# Fitting a nanobody to an aromatic face of a TetR domain

A surface rich in aromatic rings, with charged side chains among them, poses a double problem: a binder must cover the rings closely without burying polar groups that have no partner. Here that surface is a largely helical face of a TetR C-terminal Firmicutes type domain-containing transcriptional regulator from Bacillales. Every structure and outcome below is a computer prediction, and none is a laboratory measurement.

Target sequence: MWFEYFKEHKPFFASLFRSNSTLSFQKKFLTFIMGELEKKLNTNTSVNKNIDTHIVLKFLGTAVMGILESYVLDEIDNDVEYVATQVGELMRRNI

Starting nanobody: EVQLVESGGGVVQPGGSLRLSCVASRIDVELSIMAWYRQTPGNQRDWLATIFLPEGRSYADSVKGRFTVSRDNAKNTVYLQMNSLRPEDTALYYCRDVFYDYWGQGTLVTVSS

The predicted pose of the binder on its target:
Amino acid sequence: MWFEYFKEHKPFFASLFRSNSTLSFQKKFLTFIMGELEKKLNTNTSVNKNIDTHIVLKFLGTAVMGILESYVLDEIDNDVEYVATQVGELMRRNI
Amino acid sequence: EVQLVESGGGVVQPGGSLRLSCVASRIDVELSIMAWYRQTPGNQRDWLATIFLPEGRSYADSVKGRFTVSRDNAKNTVYLQMNSLRPEDTALYYCRDVFYDYWGQGTLVTVSS
């Protein structure tokens, strides 16, 4: 859903990731991603039993953010739908 | 649920100015991607401006230099300042929260002499 907005406004987000501001952007965005992942993680608990929830969320959220950054900076040469599908499969295997 | 309430629309003459407000509830506008759109009858909604975090602002070419997006985090409100208005700016103006894909009900702006 909101991945499409990144496709539609790719140069805008590329400029935000290239900015060397200390990065209330990236930190706040990571916080949002972690919150969304936490909603899904709480309904599917057995895969990550005995792993600290904060560490799982940070691990997965940082990974999602890094992939989005690579997409908007053209470091991944695939369209956003393909990237979103691959990320979704990775999440399914790890939560 | 997220609610967005736009206000500030009205009738103005060409060359005039208006400031639209979008008051949000149940989200923090500081932490979201907020956007302004407009729609004329029979057409799709056209993107106008995006505001994200402290330095992120983006504008459609059709409004660049005339429209400015801003926010007041204490009031949880996003603004669209519209200057040098033209008859083609007549439309229903919407505020959108991109992360949750919520839209307000819109505020009507009419530019006519």

Numbering is sequential along each chain, with no antibody scheme. Each candidate is made from, and compared with, the best design so far, called the incumbent. All edits are in the nanobody.

## 1. Candidate L53I

L53, in CDR2, rests against target F25 and K28. With isoleucine there, predicted affinity falls sharply, and no reliable binding pose emerges. Moving the branch closer to the backbone may spoil the fit. The starting design remains the incumbent.

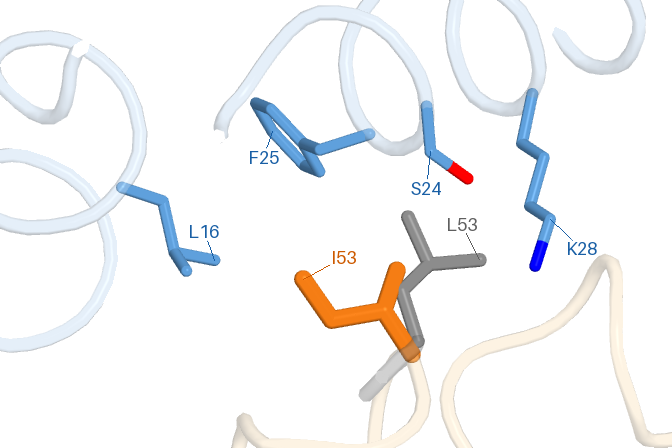
L53I near target F25 and K28, with the old side chain gray, the new one orange and target residues blue. Only one of the repeated predictions is pictured each time, with dashes for its possible hydrogen bonds; only those that persist from model to model count as bonds in the text.

## 2. Candidate V98M

V98, in CDR3, lies against target Y5. Methionine brings a large predicted loss and is dropped. Its contacts are uncertain, but the longer chain may not fit beside the ring.

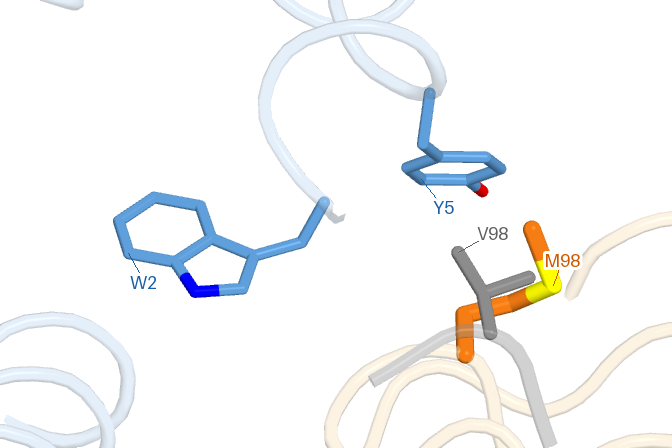
V98M beside target W2 and Y5.

## 3. Candidate L53I and Y100N

L53 contacts target F25 and K28, while Y100, in CDR3, only grazes target F32, E36 and K39. Predicted affinity falls steeply, with no dependable pose. L53I does as much alone, so this says little about Y100N.

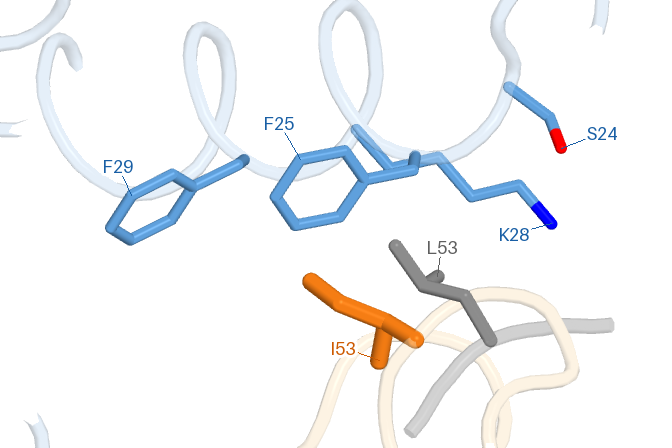
L53I overlaid on the earlier pose, near target F25, K28 and F29.

## 4. Candidate P54N and V98D

P54, in CDR2, just brushes target S24, and V98 sits against target Y5. Predicted affinity rises, and this candidate becomes the incumbent.

D98 keeps the packing against target Y5 and adds a hydrogen bond to it, a natural pairing of carboxylate and tyrosine. N54 only skims target K28. Elsewhere, nanobody F52, L53 and E55 gain contacts with target F32, F29 and N20, respectively, while nanobody L31, I33 and W47 lose theirs with target K28, F13 and H9.

The hydrogen bond is a plausible cause, but removing proline may also let CDR2 settle differently. Neither edit can be credited alone.

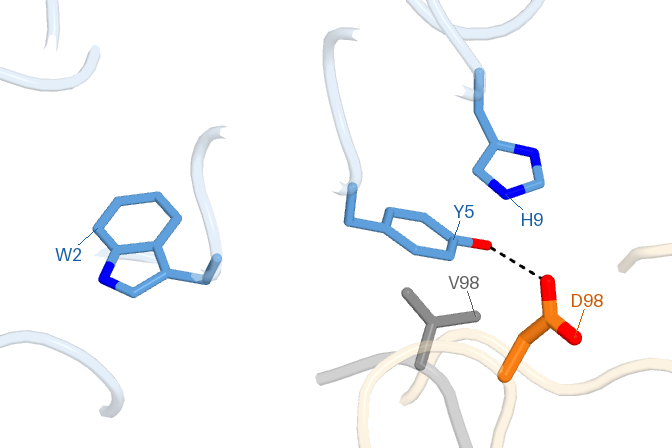
V98D among target W2, Y5 and H9.

## 5. Candidate L31I and L53R

L31, in CDR1, touches target T31, and L53 nestles against target F25, K28 and F29. The pair gives a large predicted loss and no trustworthy pose. Arginine would put positive charge beside a lysine and two greasy rings, though L31I may also contribute.

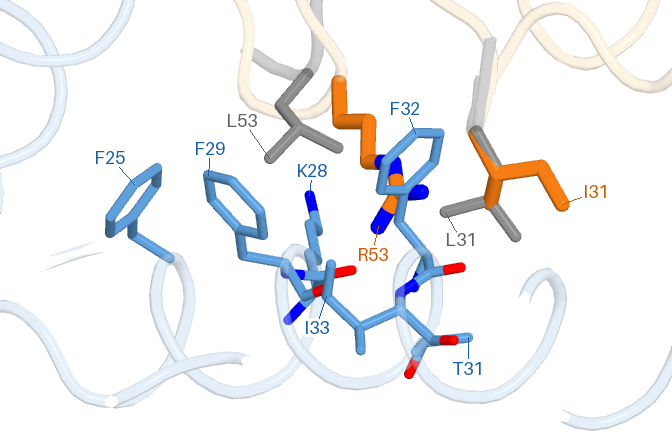
L53R and L31I overlaid on the earlier pose, near target F25, K28, F29 and T31.

## 6. Candidate G56F and F99V

G56, in CDR2, makes glancing contact with target F12 and L16. F99, in CDR3, fits among target W2, Y5, F32 and E36. Predicted affinity drops heavily, leaving the pose undetermined. Valine may underfill the aromatic cluster, phenylalanine may crowd CDR2, or both.

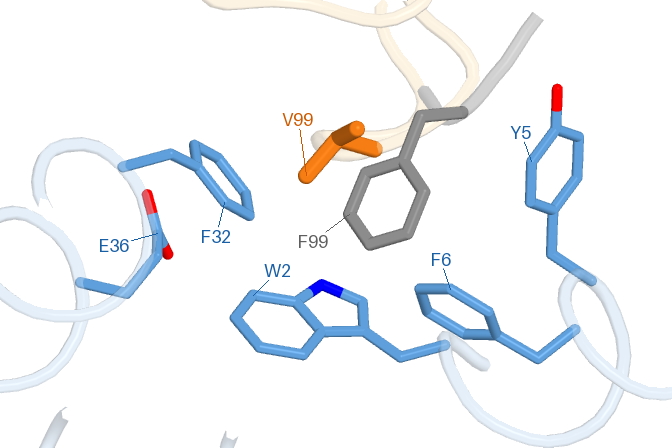
F99V among target W2, Y5, F6, F32 and E36.

## 7. Candidate D98L and F99Y

D98 hydrogen-bonds to target Y5, and F99 contacts target W2, Y5, F32 and E36. A large predicted loss follows, without a convincing pose. Leucine cannot make aspartate's bond, and tyrosine adds a hydroxyl in mostly nonpolar surroundings. This pair cannot separate the two effects.

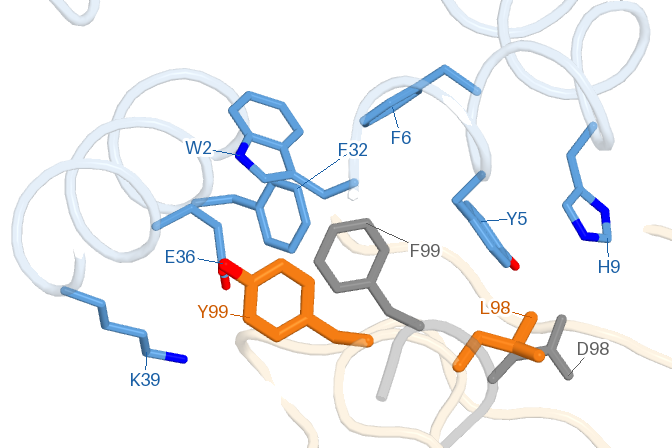
F99Y and D98L overlaid on the earlier pose, near target W2, Y5 and F32.

## 8. Candidate G56W

G56 lies at the fringe of target F12 and L16. With tryptophan, predicted affinity falls sharply and no clear pose remains. A nearby hydrophobic patch does not guarantee room for a ring, and the loop may need backbone angles that glycine adopts most easily.

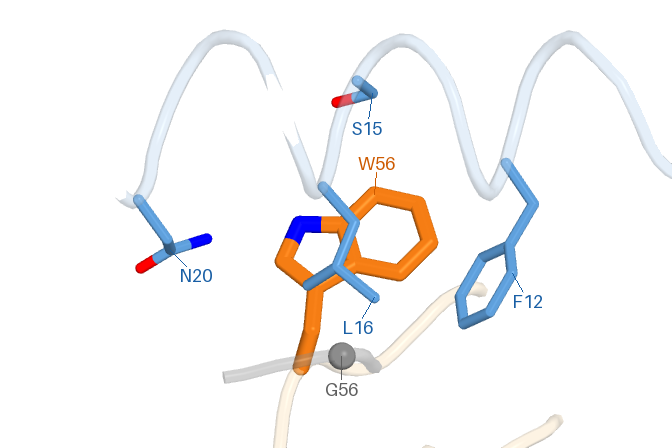
G56W overlaid on the earlier pose, near target F12, L16 and N20.

## 9. Candidate Y100F

In the incumbent, Y100 leans on target E36 and hydrogen-bonds to both it and target K39. Phenylalanine produces a large predicted loss, with no reliable placement. Only the hydroxyl is removed, which suggests that polar bonding matters here.

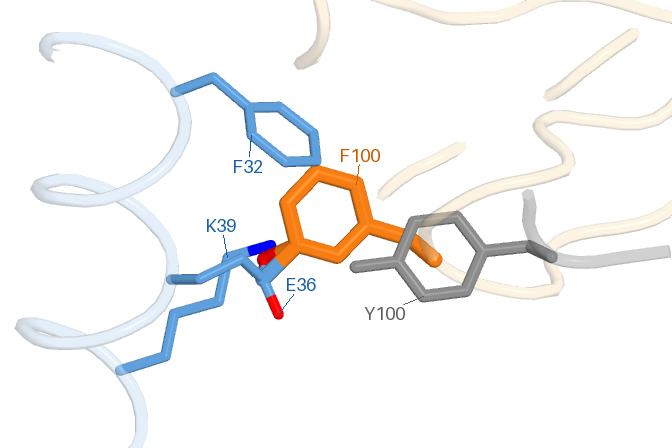
Y100F near target F32, E36 and K39.

## 10. Candidate I33L and D98E

I33, in CDR1, and D98 both contact target Y5, the latter through a hydrogen bond as well. Although both edits are conservative, predicted affinity falls a long way and the pose becomes uncertain. Altered branching or glutamate's extra carbon could upset the fit around that ring.

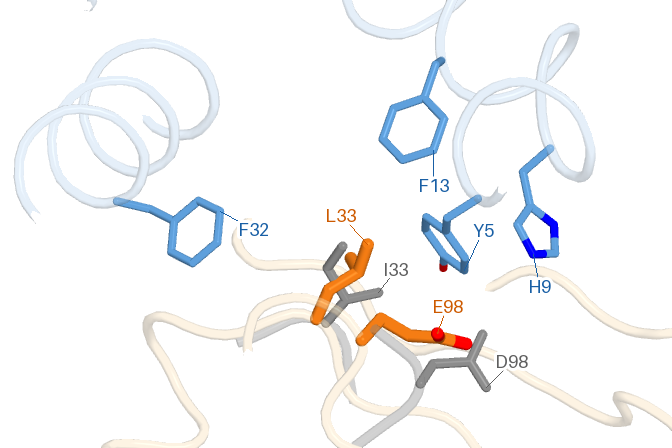
I33L and D98E near target Y5, H9, F13 and F32.

## 11. Candidate D98L

The edit to D98, which packs against and hydrogen-bonds to target Y5, now comes alone. The predicted loss is large, with no credible pose, so F99Y is not needed to explain candidate 7. Leucine resembles aspartate in shape, pointing to the missing polar group as a likely cause.

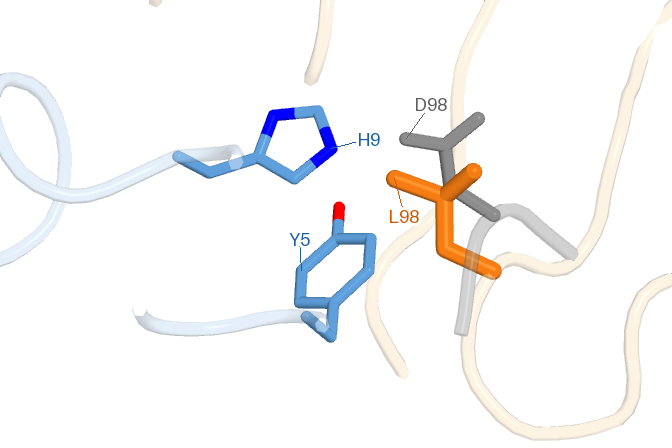
D98L overlaid on the earlier pose, beside target Y5 and H9.

## 12. Candidate Y100W

Y100 bonds with target E36 and K39. Tryptophan sends predicted affinity steeply down, and its contacts cannot be read with confidence. It can donate a hydrogen bond, but its bulky ring may hold the donor in an unsuitable place.

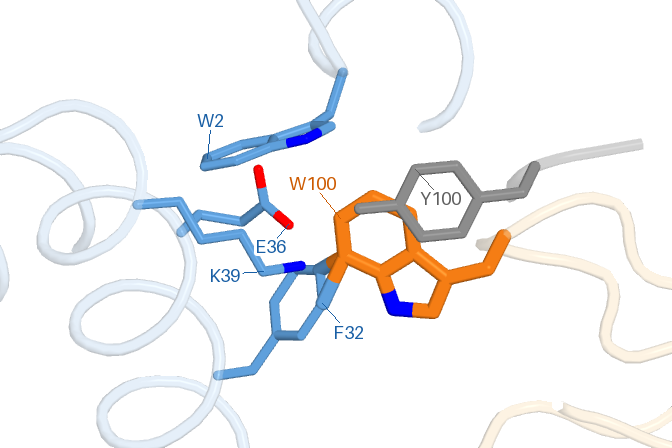
Y100W near target W2, F32, E36 and K39.

## 13. Candidate Y100I

Isoleucine takes the place of Y100, the partner of target E36 and K39. The result is a large predicted loss and an unresolved pose. Like phenylalanine, it offers these charges no side-chain hydrogen bond, which may be the reason.

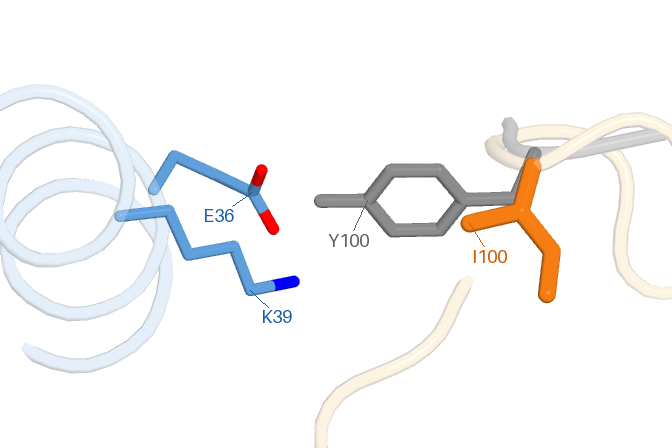
Y100I overlaid on the earlier pose, beside target E36 and K39.

## 14. Candidate G56Y and Y100D

G56 grazes target F12 and L16, and Y100 bonds with target E36 and K39. Predicted affinity falls drastically, with no dependable pose. Aspartate could repel target E36, but the ring replacing glycine is just as suspect.

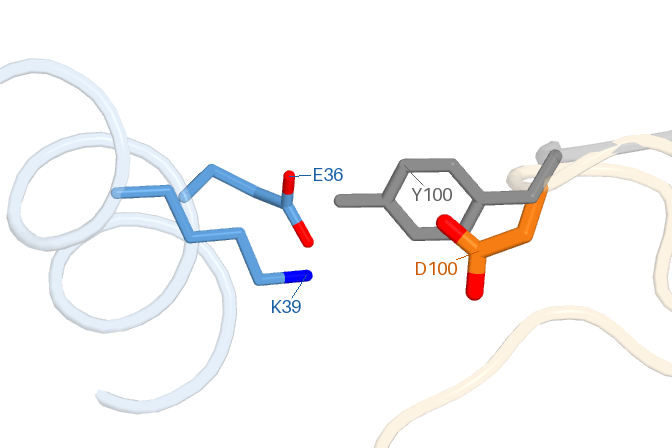
Y100D overlaid on the earlier pose, beside target E36 and K39.

## 15. Candidate G56N and D98G

G56 skirts target F12 and L16, while D98 holds target Y5. The outcome is a large predicted loss without a settled pose. Glycine at 98 gives up the side chain that meets Y5 and may loosen CDR3. The effect of G56N alone is unknown.

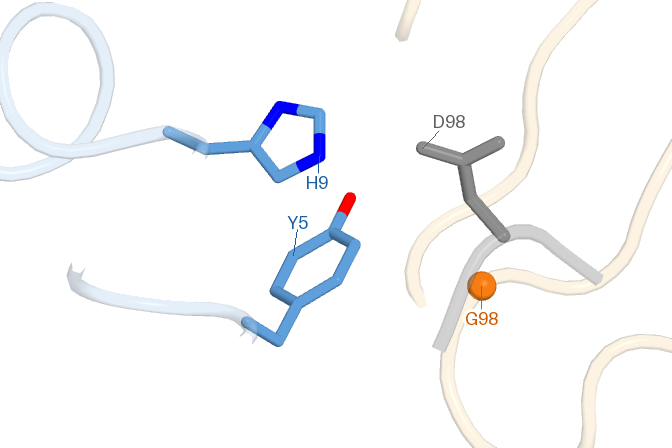
D98G overlaid on the earlier pose, beside target Y5 and H9.

## 16. Candidate Y100N

Y100, still resting on target E36 and bonded to it and target K39, becomes asparagine. Predicted affinity rises, giving a new incumbent.

N100 keeps a hydrogen bond to target E36 but gives up the packing there and the bond to target K39. Nanobody I33 regains contact with target F13. A small, neutral donor may satisfy the glutamate while letting the nanobody seat better. The same edit appears in candidate 3, but with L53I and without P54N and V98D, so a loss in combination need not rule out an edit.

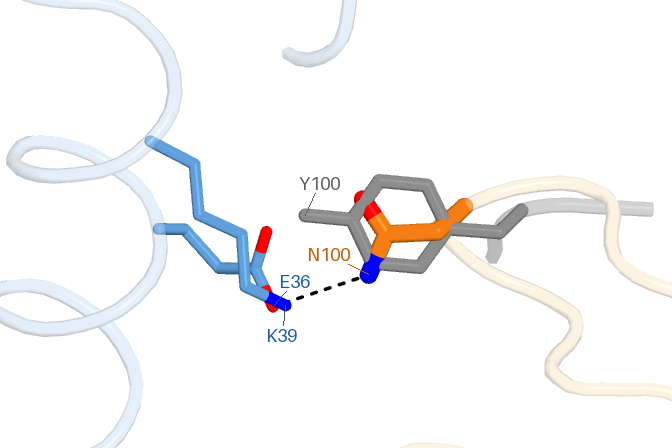
Y100N beside target E36 and K39.

## The resulting design

The best design carries P54N, V98D and Y100N. Its predicted affinity is far above that of the start, although the modelled interface is only moderately confident.

Final nanobody: EVQLVESGGGVVQPGGSLRLSCVASRIDVELSIMAWYRQTPGNQRDWLATIFLNEGRSYADSVKGRFTVSRDNAKNTVYLQMNSLRPEDTALYYCRDDFNDYWGQGTLVTVSS

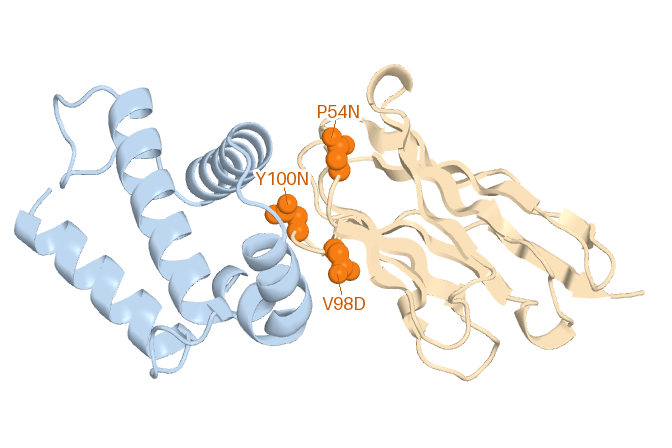
The whole final complex, with the target pale blue, the nanobody pale orange and side chains that differ from the start as orange spheres.

## What this target wants

The predictions favor closely fitted hydrophobic side chains over the target's rings. Nanobody F52 covers target F12, F13, L16, F29 and F32, and nanobody F99 meets target W2, Y5, F6, F32 and E36. Nanobody I33 contacts target Y5, F13 and F32, while nanobody L53 lies against target F25, K28 and F29. Of these positions, only 53 is edited alone, and there even isoleucine is disfavored.

Polar contacts complete the modelled interface: a short carboxylate at nanobody position 98 for target Y5, and a neutral hydrogen-bond donor at 100, preferably asparagine, for target E36. Nanobody E30, never edited, keeps its salt bridge with target K28.

The predictions argue against methionine or leucine at 98, against phenylalanine, isoleucine or tryptophan at 100, and for keeping glycine at 56. Added hydrophobic bulk never brings a predicted gain here, so side chains are best chosen for shape and for the polar partners within reach.